Side-chain changes in a minibinder against a galectin

The target was a galectin from Otomorpha: MALRFEASCPDGLCPGWSIIVRGQPTSEANKFEINFLCDQDDRIAFHFNPRFTESDIVCNSFLANQWGQEERCTNFPFGTDEHFQIEIDSDDDNFHVYIDDTKIMQYKHRVKDLKTITKVQVVNDINISSVEITRKHFC

The starting binder was: ERPVAYIETPDGTERVPLVEETRDEDTLTYIFEYEDEDWVVRIQGTLRRDADGRFRLARIVNRYRRR

In silico complex, binder last:
Amino acid sequence: MALRFEASCPDGLCPGWSIIVRGQPTSEANKFEINFLCDQDDRIAFHFNPRFTESDIVCNSFLANQWGQEERCTNFPFGTDEHFQIEIDSDDDNFHVYIDDTKIMQYKHRVKDLKTITKVQVVNDINISSVEITRKHFC
Amino acid sequence: ERPVAYIETPDGTERVPLVEETRDEDTLTYIFEYEDEDWVVRIQGTLRRDADGRFRLARIVNRYRRR
């Protein structure tokens, strides 16, 4: 596991937050992950896992000490030397994922107490140029 | 009391120096900068005063630049 970025917000990162990750795959990339984690336990609320070896985006949650049912997106819009922008937004019902401003998928919340989702990580075969985490309600 | 930032490196956890602090009535902005022989990472944290008068984390931006 190669941790590339991690941020914590004790008040929660869901709903109403946006993360934007800009970067590109590493040389000979196998996979990378963006994980939304719960506070003070091993739960993964949203595991977003592009796999270059499978040309597939695999999403899941780790709850009650086990992985749930995979949700897969076969629209794999990553090139080997191409910069990308991944945006993940959250509302009361879903995470919404955009790659290069195109809606790719959404993921219904399996963790229901959204305020416990307090950490986001970017892991493995990605070279990051920037990460922006923003609360959407600013007047 | 100044905030601190940490970054994970192959050699362990390192404290990242604060290089800029900006304040106004509703916004606190902190900028930290980490560098090694190849890279510079600029970390900006922005806190905004919300409706109850407390400053809360509102924005984090990391930017990576080759040295």

All structures and binding outcomes described here were computed, and none was measured.

1. The binder change Asn62→Ala greatly increased predicted affinity. In binder strand 6, both residues lay against target Phe5 and made a backbone hydrogen bond to target Val131. New contacts appeared elsewhere: binder Glu8 formed a salt bridge with target Arg4, while binder Trp39 and Leu57 met target Leu3 and Trp17, respectively. Asparagine is a poor strand former, so its removal may have helped the strand settle against the target. This variant became the running best.

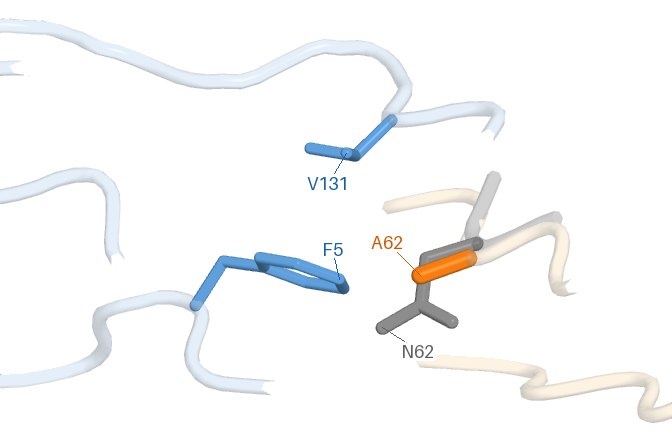
Asn62→Ala beside target Phe5 and Val131, with the old side chain gray, the new one orange and target residues blue. These views use one predicted model apiece and draw its polar contacts as dashes; only those that persist from model to model count as bonds in the text.

2. Asp50→Gln/Arg59→Lys/Ile60→Asn/Tyr64→Val ranked far worse than the running best. Binder Asp50, in strand 5, and Arg59, in strand 6, had formed salt bridges with target Arg135 and Glu132. Binder Ile60 had rested on target Ile133, and binder Tyr64 on target Leu3, Ile128 and Ser129. The variant could not be placed reliably on the target. Loss of charge pairing and nonpolar surface is a plausible cause, but no single change could be blamed.

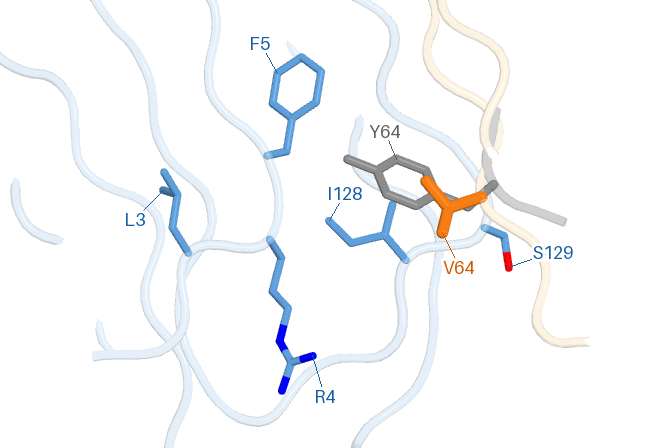
Tyr64→Val with target Leu3, Arg4, Phe5, Ile128 and Ser129.

3. With Glu8→Lys/Asp50→Glu/Ala58→Leu/Arg59→Phe, predicted affinity decreased sharply. No dependable bound structure emerged, leaving only the old contacts to reason from. Lysine at binder position 8 would put a positive charge beside target Arg4, and phenylalanine at 59 could not keep the salt bridge to target Glu132. Either might have contributed, as might the larger side chains near target Arg135 and Phe138.

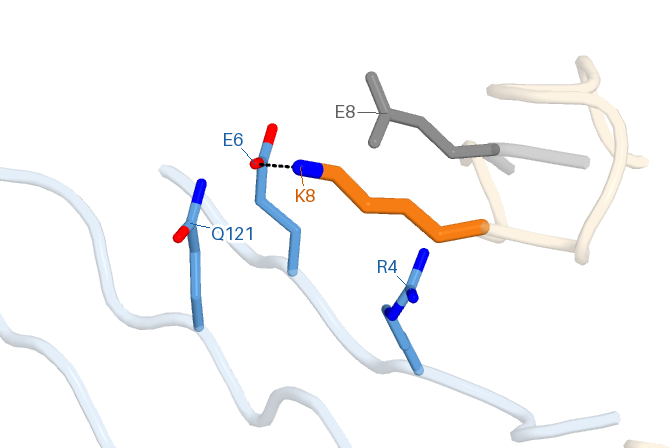
Glu8→Lys with target Arg4, Glu6 and Gln121.

4. Glu8→Tyr, in binder strand 1, left predicted affinity about the same. The glutamate had paired with target Arg4 but also sat near the like charge of target Glu6. Tyrosine instead lay against target Leu3 and Glu6, while binder Trp39, Ala58 and Ala62 lost their packing against the target. Relief of repulsion and the new ring contacts may have offset these losses. The running best was unchanged.

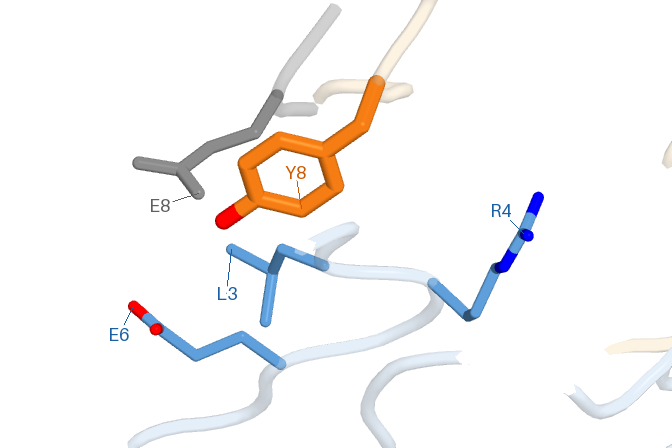
Glu8→Tyr with target Leu3, Arg4 and Glu6.

5. Glu8→Tyr/Asp11→Glu/Gly45→Gln/Arg65→Glu came out ahead in the prediction. Binder Tyr8 now stretched along target Leu3, Arg4, Phe5 and Glu6, although binder Leu57 left target Trp17 and binder Tyr64 lost its hydrogen bond to the backbone of target Arg4. Binder positions 11 (loop), 45 (strand 5) and 65 (strand 6) had no persistent target contact before or after. Since tyrosine alone had been neutral, the other changes probably mattered, perhaps by steadying a strand or altering overall charge. All four were carried forward in the new running best.

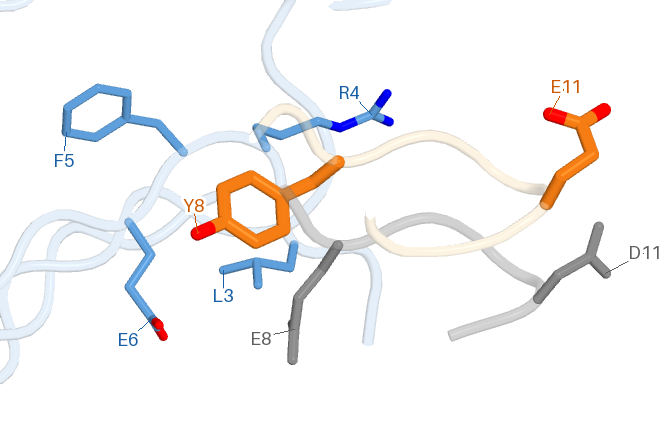
Glu8→Tyr/Asp11→Glu with target Leu3, Arg4, Phe5 and Glu6.

6. Arg48→Glu, in binder strand 5, ranked level with the running best and was not kept. Arginine had leaned on target Phe138, whereas glutamate only grazed target Arg135 and His137. The salt bridge from binder Asp50 to target Arg135 also disappeared, as did the packing of binder Ala58 against target Phe138. The lack of a penalty suggests that these contacts contributed little.

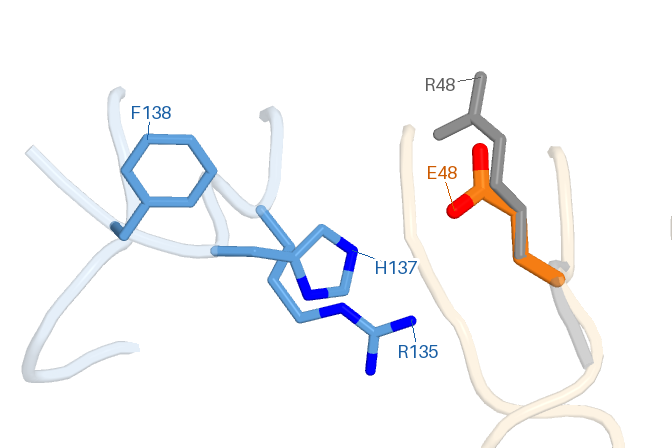
Arg48→Glu with target Arg135, His137 and Phe138.

7. Tyr34→Trp, in binder strand 4, made no clear difference to predicted binding. Tyrosine had made no consistent contact with the target, and the larger tryptophan only just reached target Leu3. The position seemed too peripheral for a bigger ring to bury useful surface, and the running best retained tyrosine.

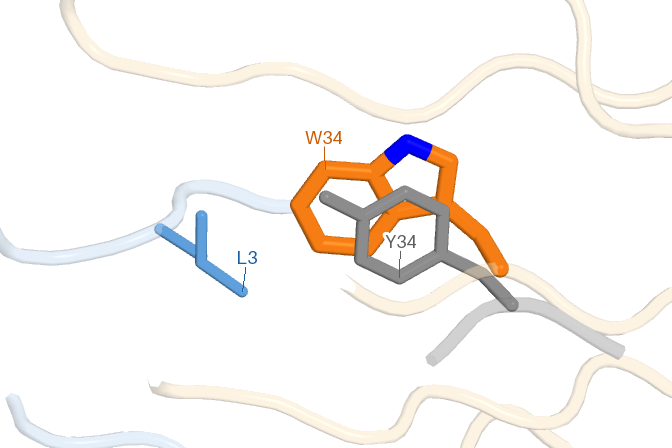
Tyr34→Trp with target Leu3.

8. The variant Arg48→Leu/Arg56→Tyr/Leu57→Tyr/Ala62→Met was predicted to bind far more weakly. Binder position 56 traded a salt bridge with target Asp11 for packing against target Arg135, and binder Tyr57 only brushed target Cys9, where leucine had sat snugly. Packing on target Phe138 and the salt bridge from binder Asp50 were lost, and binder Arg63 came near the like charge of target Arg22. Binder Met62 kept the contacts of alanine. The accumulated losses could explain the result, though their shares could not be separated.

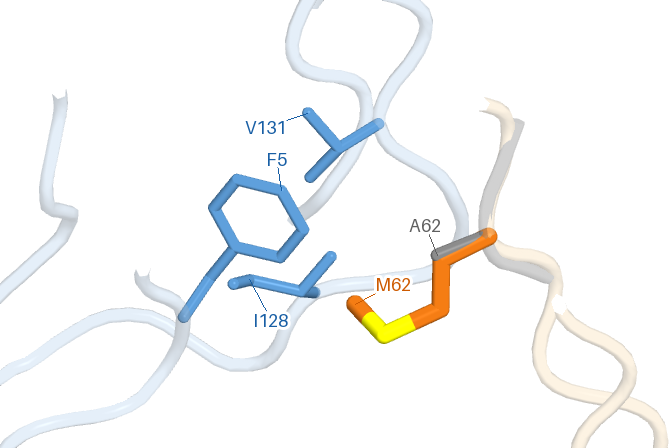
Ala62→Met with target Phe5, Ile128 and Val131.

9. After Ile7→Val, in binder strand 1, predicted affinity was essentially unchanged. Isoleucine had no lasting target contact, and valine made only a glancing one with target Leu3. Both are branched, nonpolar residues that suit strands, so the exchange probably disturbed little. It was not carried forward.

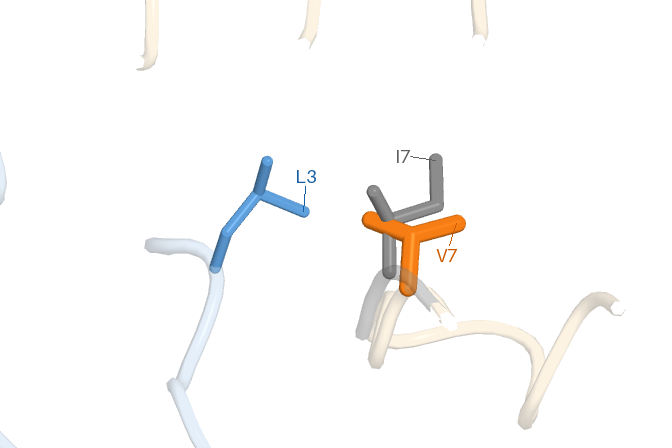
Ile7→Val with target Leu3.

10. Tyr64→Trp, in binder strand 6, came out even in the prediction. Tryptophan preserved the packing against target Ile128 and Ser129 and the backbone hydrogen bond to the latter, and it also reached target Ser130. Either aromatic ring apparently covered this patch adequately, with no evident return on the extra surface. Tyrosine stayed in the running best.

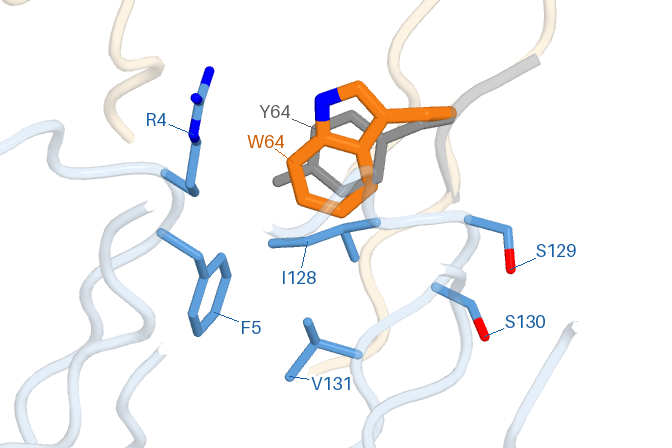
Tyr64→Trp with target Arg4, Phe5, Ile128, Ser129, Ser130 and Val131.

11. Val61→Glu, also in binder strand 6, was predicted neither to strengthen nor to weaken binding appreciably. Valine had rested against target Glu132, and glutamate placed a like charge beside it. Binder Arg59 gained a hydrogen bond to target Thr134, while binder Ala58 lost contact with target Phe138. The nearby positive charge of Arg59 may have softened the repulsion. The change was not adopted.

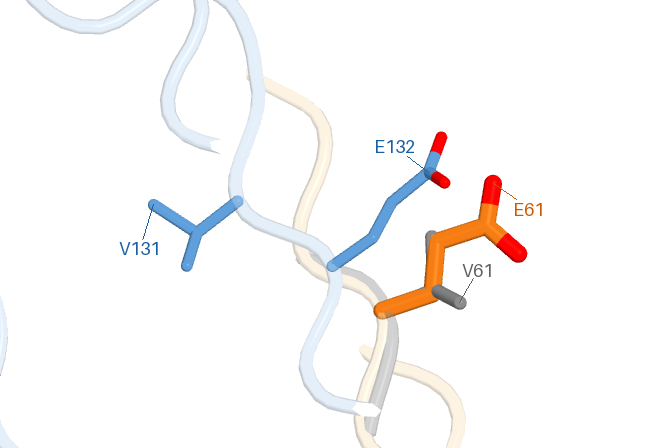
Val61→Glu with target Val131 and Glu132.

12. Arg48→Phe/Asp50→Asn/Leu57→Gln/Ala58→Asp came out behind in the prediction. The salt bridge to target Arg135 passed from binder position 50 to Asp58, which kept its backbone hydrogen bond. However, binder positions 48 and 58 no longer packed against target Phe138, and binder Tyr8 slipped off target Arg4. Binder Gln57 still met target Cys9, but with a polar side chain. Poorer nonpolar packing, or aspartate's low preference for strands, may have been responsible.

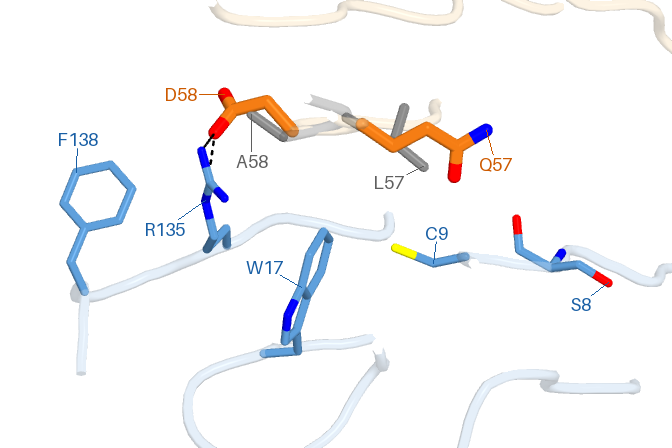
Leu57→Gln/Ala58→Asp with target Ser8, Cys9, Trp17, Arg135 and Phe138.

13. Tyr8→Asn/Ala51→Leu/Leu57→Met/Ile60→Tyr ranked about the same as the running best. Binder Asn8 kept only the packing on target Leu3 but hydrogen-bonded to the backbone of target Glu6. Binder Met57 reached target Trp17 as well as Cys9, and binder Tyr60 added packing on target Phe5, Ala7 and Ile133 while retaining its backbone bond. Binder loop position 51 stayed out of steady contact. Gains along strand 6 may have balanced losses at position 8, and none of the changes was kept.

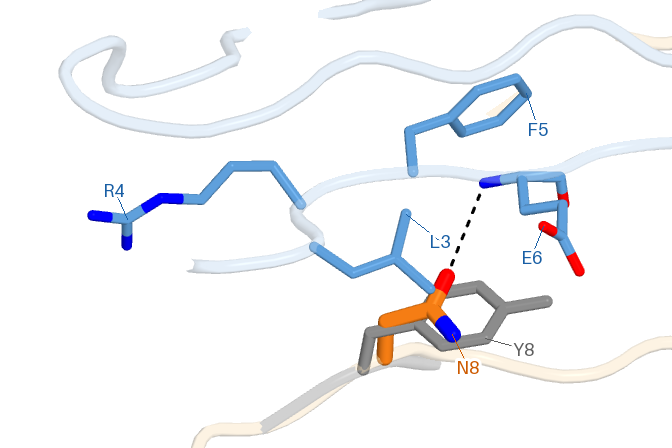
Tyr8→Asn with target Leu3, Arg4, Phe5 and Glu6.

14. Tyr8→Leu/Ala51→Ile/Ala62→Met/Arg63→Ile was predicted to weaken binding greatly. Binder Leu8 touched target Arg4 and Glu6 but gave up Leu3 and Phe5. Binder Ile51 and Ile63 made only marginal contacts, and Met62 retained those with target Phe5 and Val131. These modest differences did not explain so large a drop. Met62 had also been present in variant 8, which made it a suspect, although neither variant isolated it.

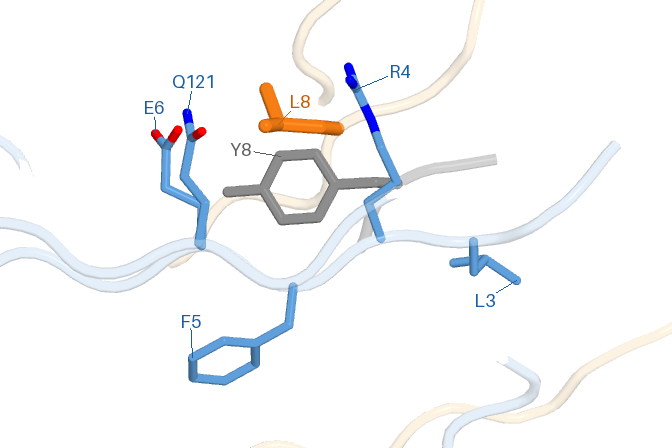
Tyr8→Leu with target Leu3, Arg4, Phe5, Glu6 and Gln121.

15. With Ala62→His, predicted affinity held steady. Like alanine, histidine sat against target Phe5 and kept the backbone hydrogen bond to target Val131. This binder position could therefore accept a larger, more polar residue, so small size alone was unlikely to explain alanine's advantage over asparagine. Alanine remained in the running best.

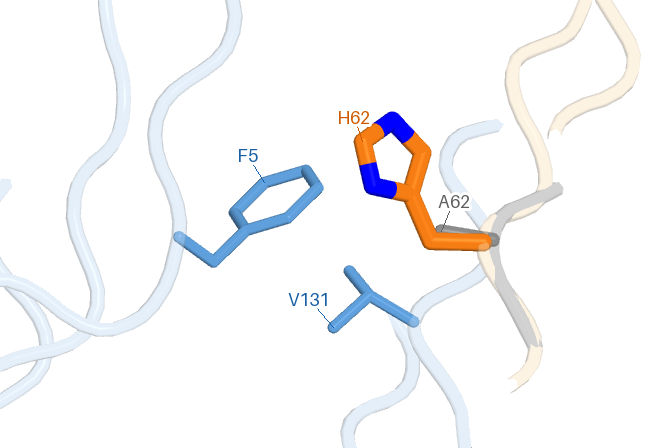
Ala62→His with target Phe5 and Val131.

16. Tyr8→His ranked alongside the running best without replacing it. Histidine maintained the packing against target Leu3, Arg4 and Phe5 and lost that against Glu6. A smaller flat ring thus seemed sufficient for this stretch of the target.

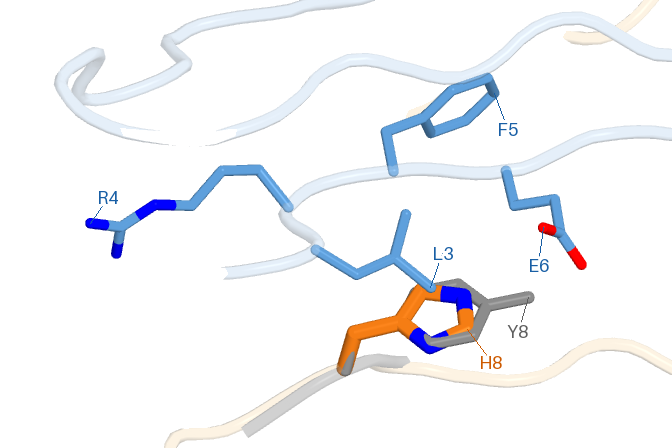
Tyr8→His with target Leu3, Arg4, Phe5 and Glu6.

17. Tyr8→Phe/Arg48→Lys/Leu57→Phe/Arg59→Pro came out far behind in the prediction. Its placement on the target was too uncertain for new contacts to be read. Proline could not replace the salt bridge from binder Arg59 to target Glu132. It also lacks a backbone amide hydrogen and tends to distort strands, so it may have disrupted strand 6. Effects from the other changes, at positions that had touched the target near Phe5, Phe138 and Cys9, could not be excluded.

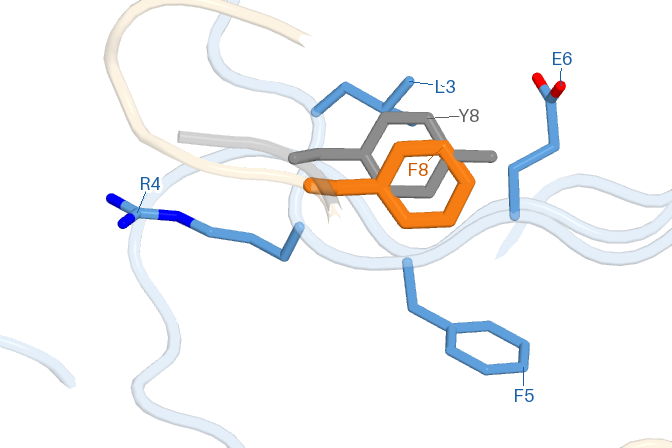
Tyr8→Phe, with the variant laid onto the earlier design's pose, beside target Leu3, Arg4, Phe5 and Glu6.

The overall best was variant 5, which carried Glu8→Tyr/Asp11→Glu/Gly45→Gln/Asn62→Ala/Arg65→Glu. It ranked far better than the starting binder, and its interface was predicted with confidence.

Its sequence was: ERPVAYIYTPEGTERVPLVEETRDEDTLTYIFEYEDEDWVVRIQQTLRRDADGRFRLARIVARYERR

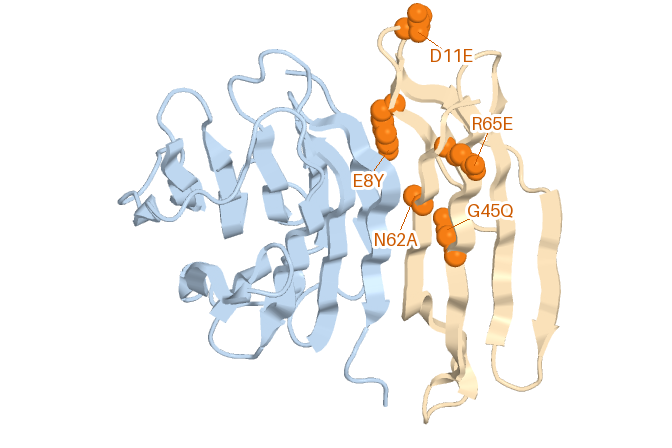
The whole final complex, with the target pale blue, the binder pale orange and the side chains that differ from the start as orange spheres.

Against this target, the predictions favored a binder whose strand 6 paired with a target strand, through backbone hydrogen bonds from binder positions 58, 60, 62 and 64 to target Arg135, Ile133, Val131 and Ser129. The clearest side-chain preference was at binder position 62, over target Phe5, where alanine ranked far above asparagine and histidine matched alanine. Binder position 64 accepted tyrosine or tryptophan. Position 60 carried isoleucine, with tyrosine tolerated in combination, and position 8 was served equally by tyrosine or histidine.

Around this core, the favored design had binder Leu57 on target Cys9, a small Ala58 by target Phe138, and complementary charges: binder Arg59, Arg56 and Asp50 opposite target Glu132, Asp11 and Arg135. The last of these pairs appeared dispensable, and single changes at binder positions 7, 34, 48 and 61 made little difference. Beyond asparagine at 62, the predictions argued against methionine there, against replacing Arg59, and against putting poor strand formers such as proline, asparagine or aspartate at positions 58 to 60. Those further cautions came from combined changes and are correspondingly less certain.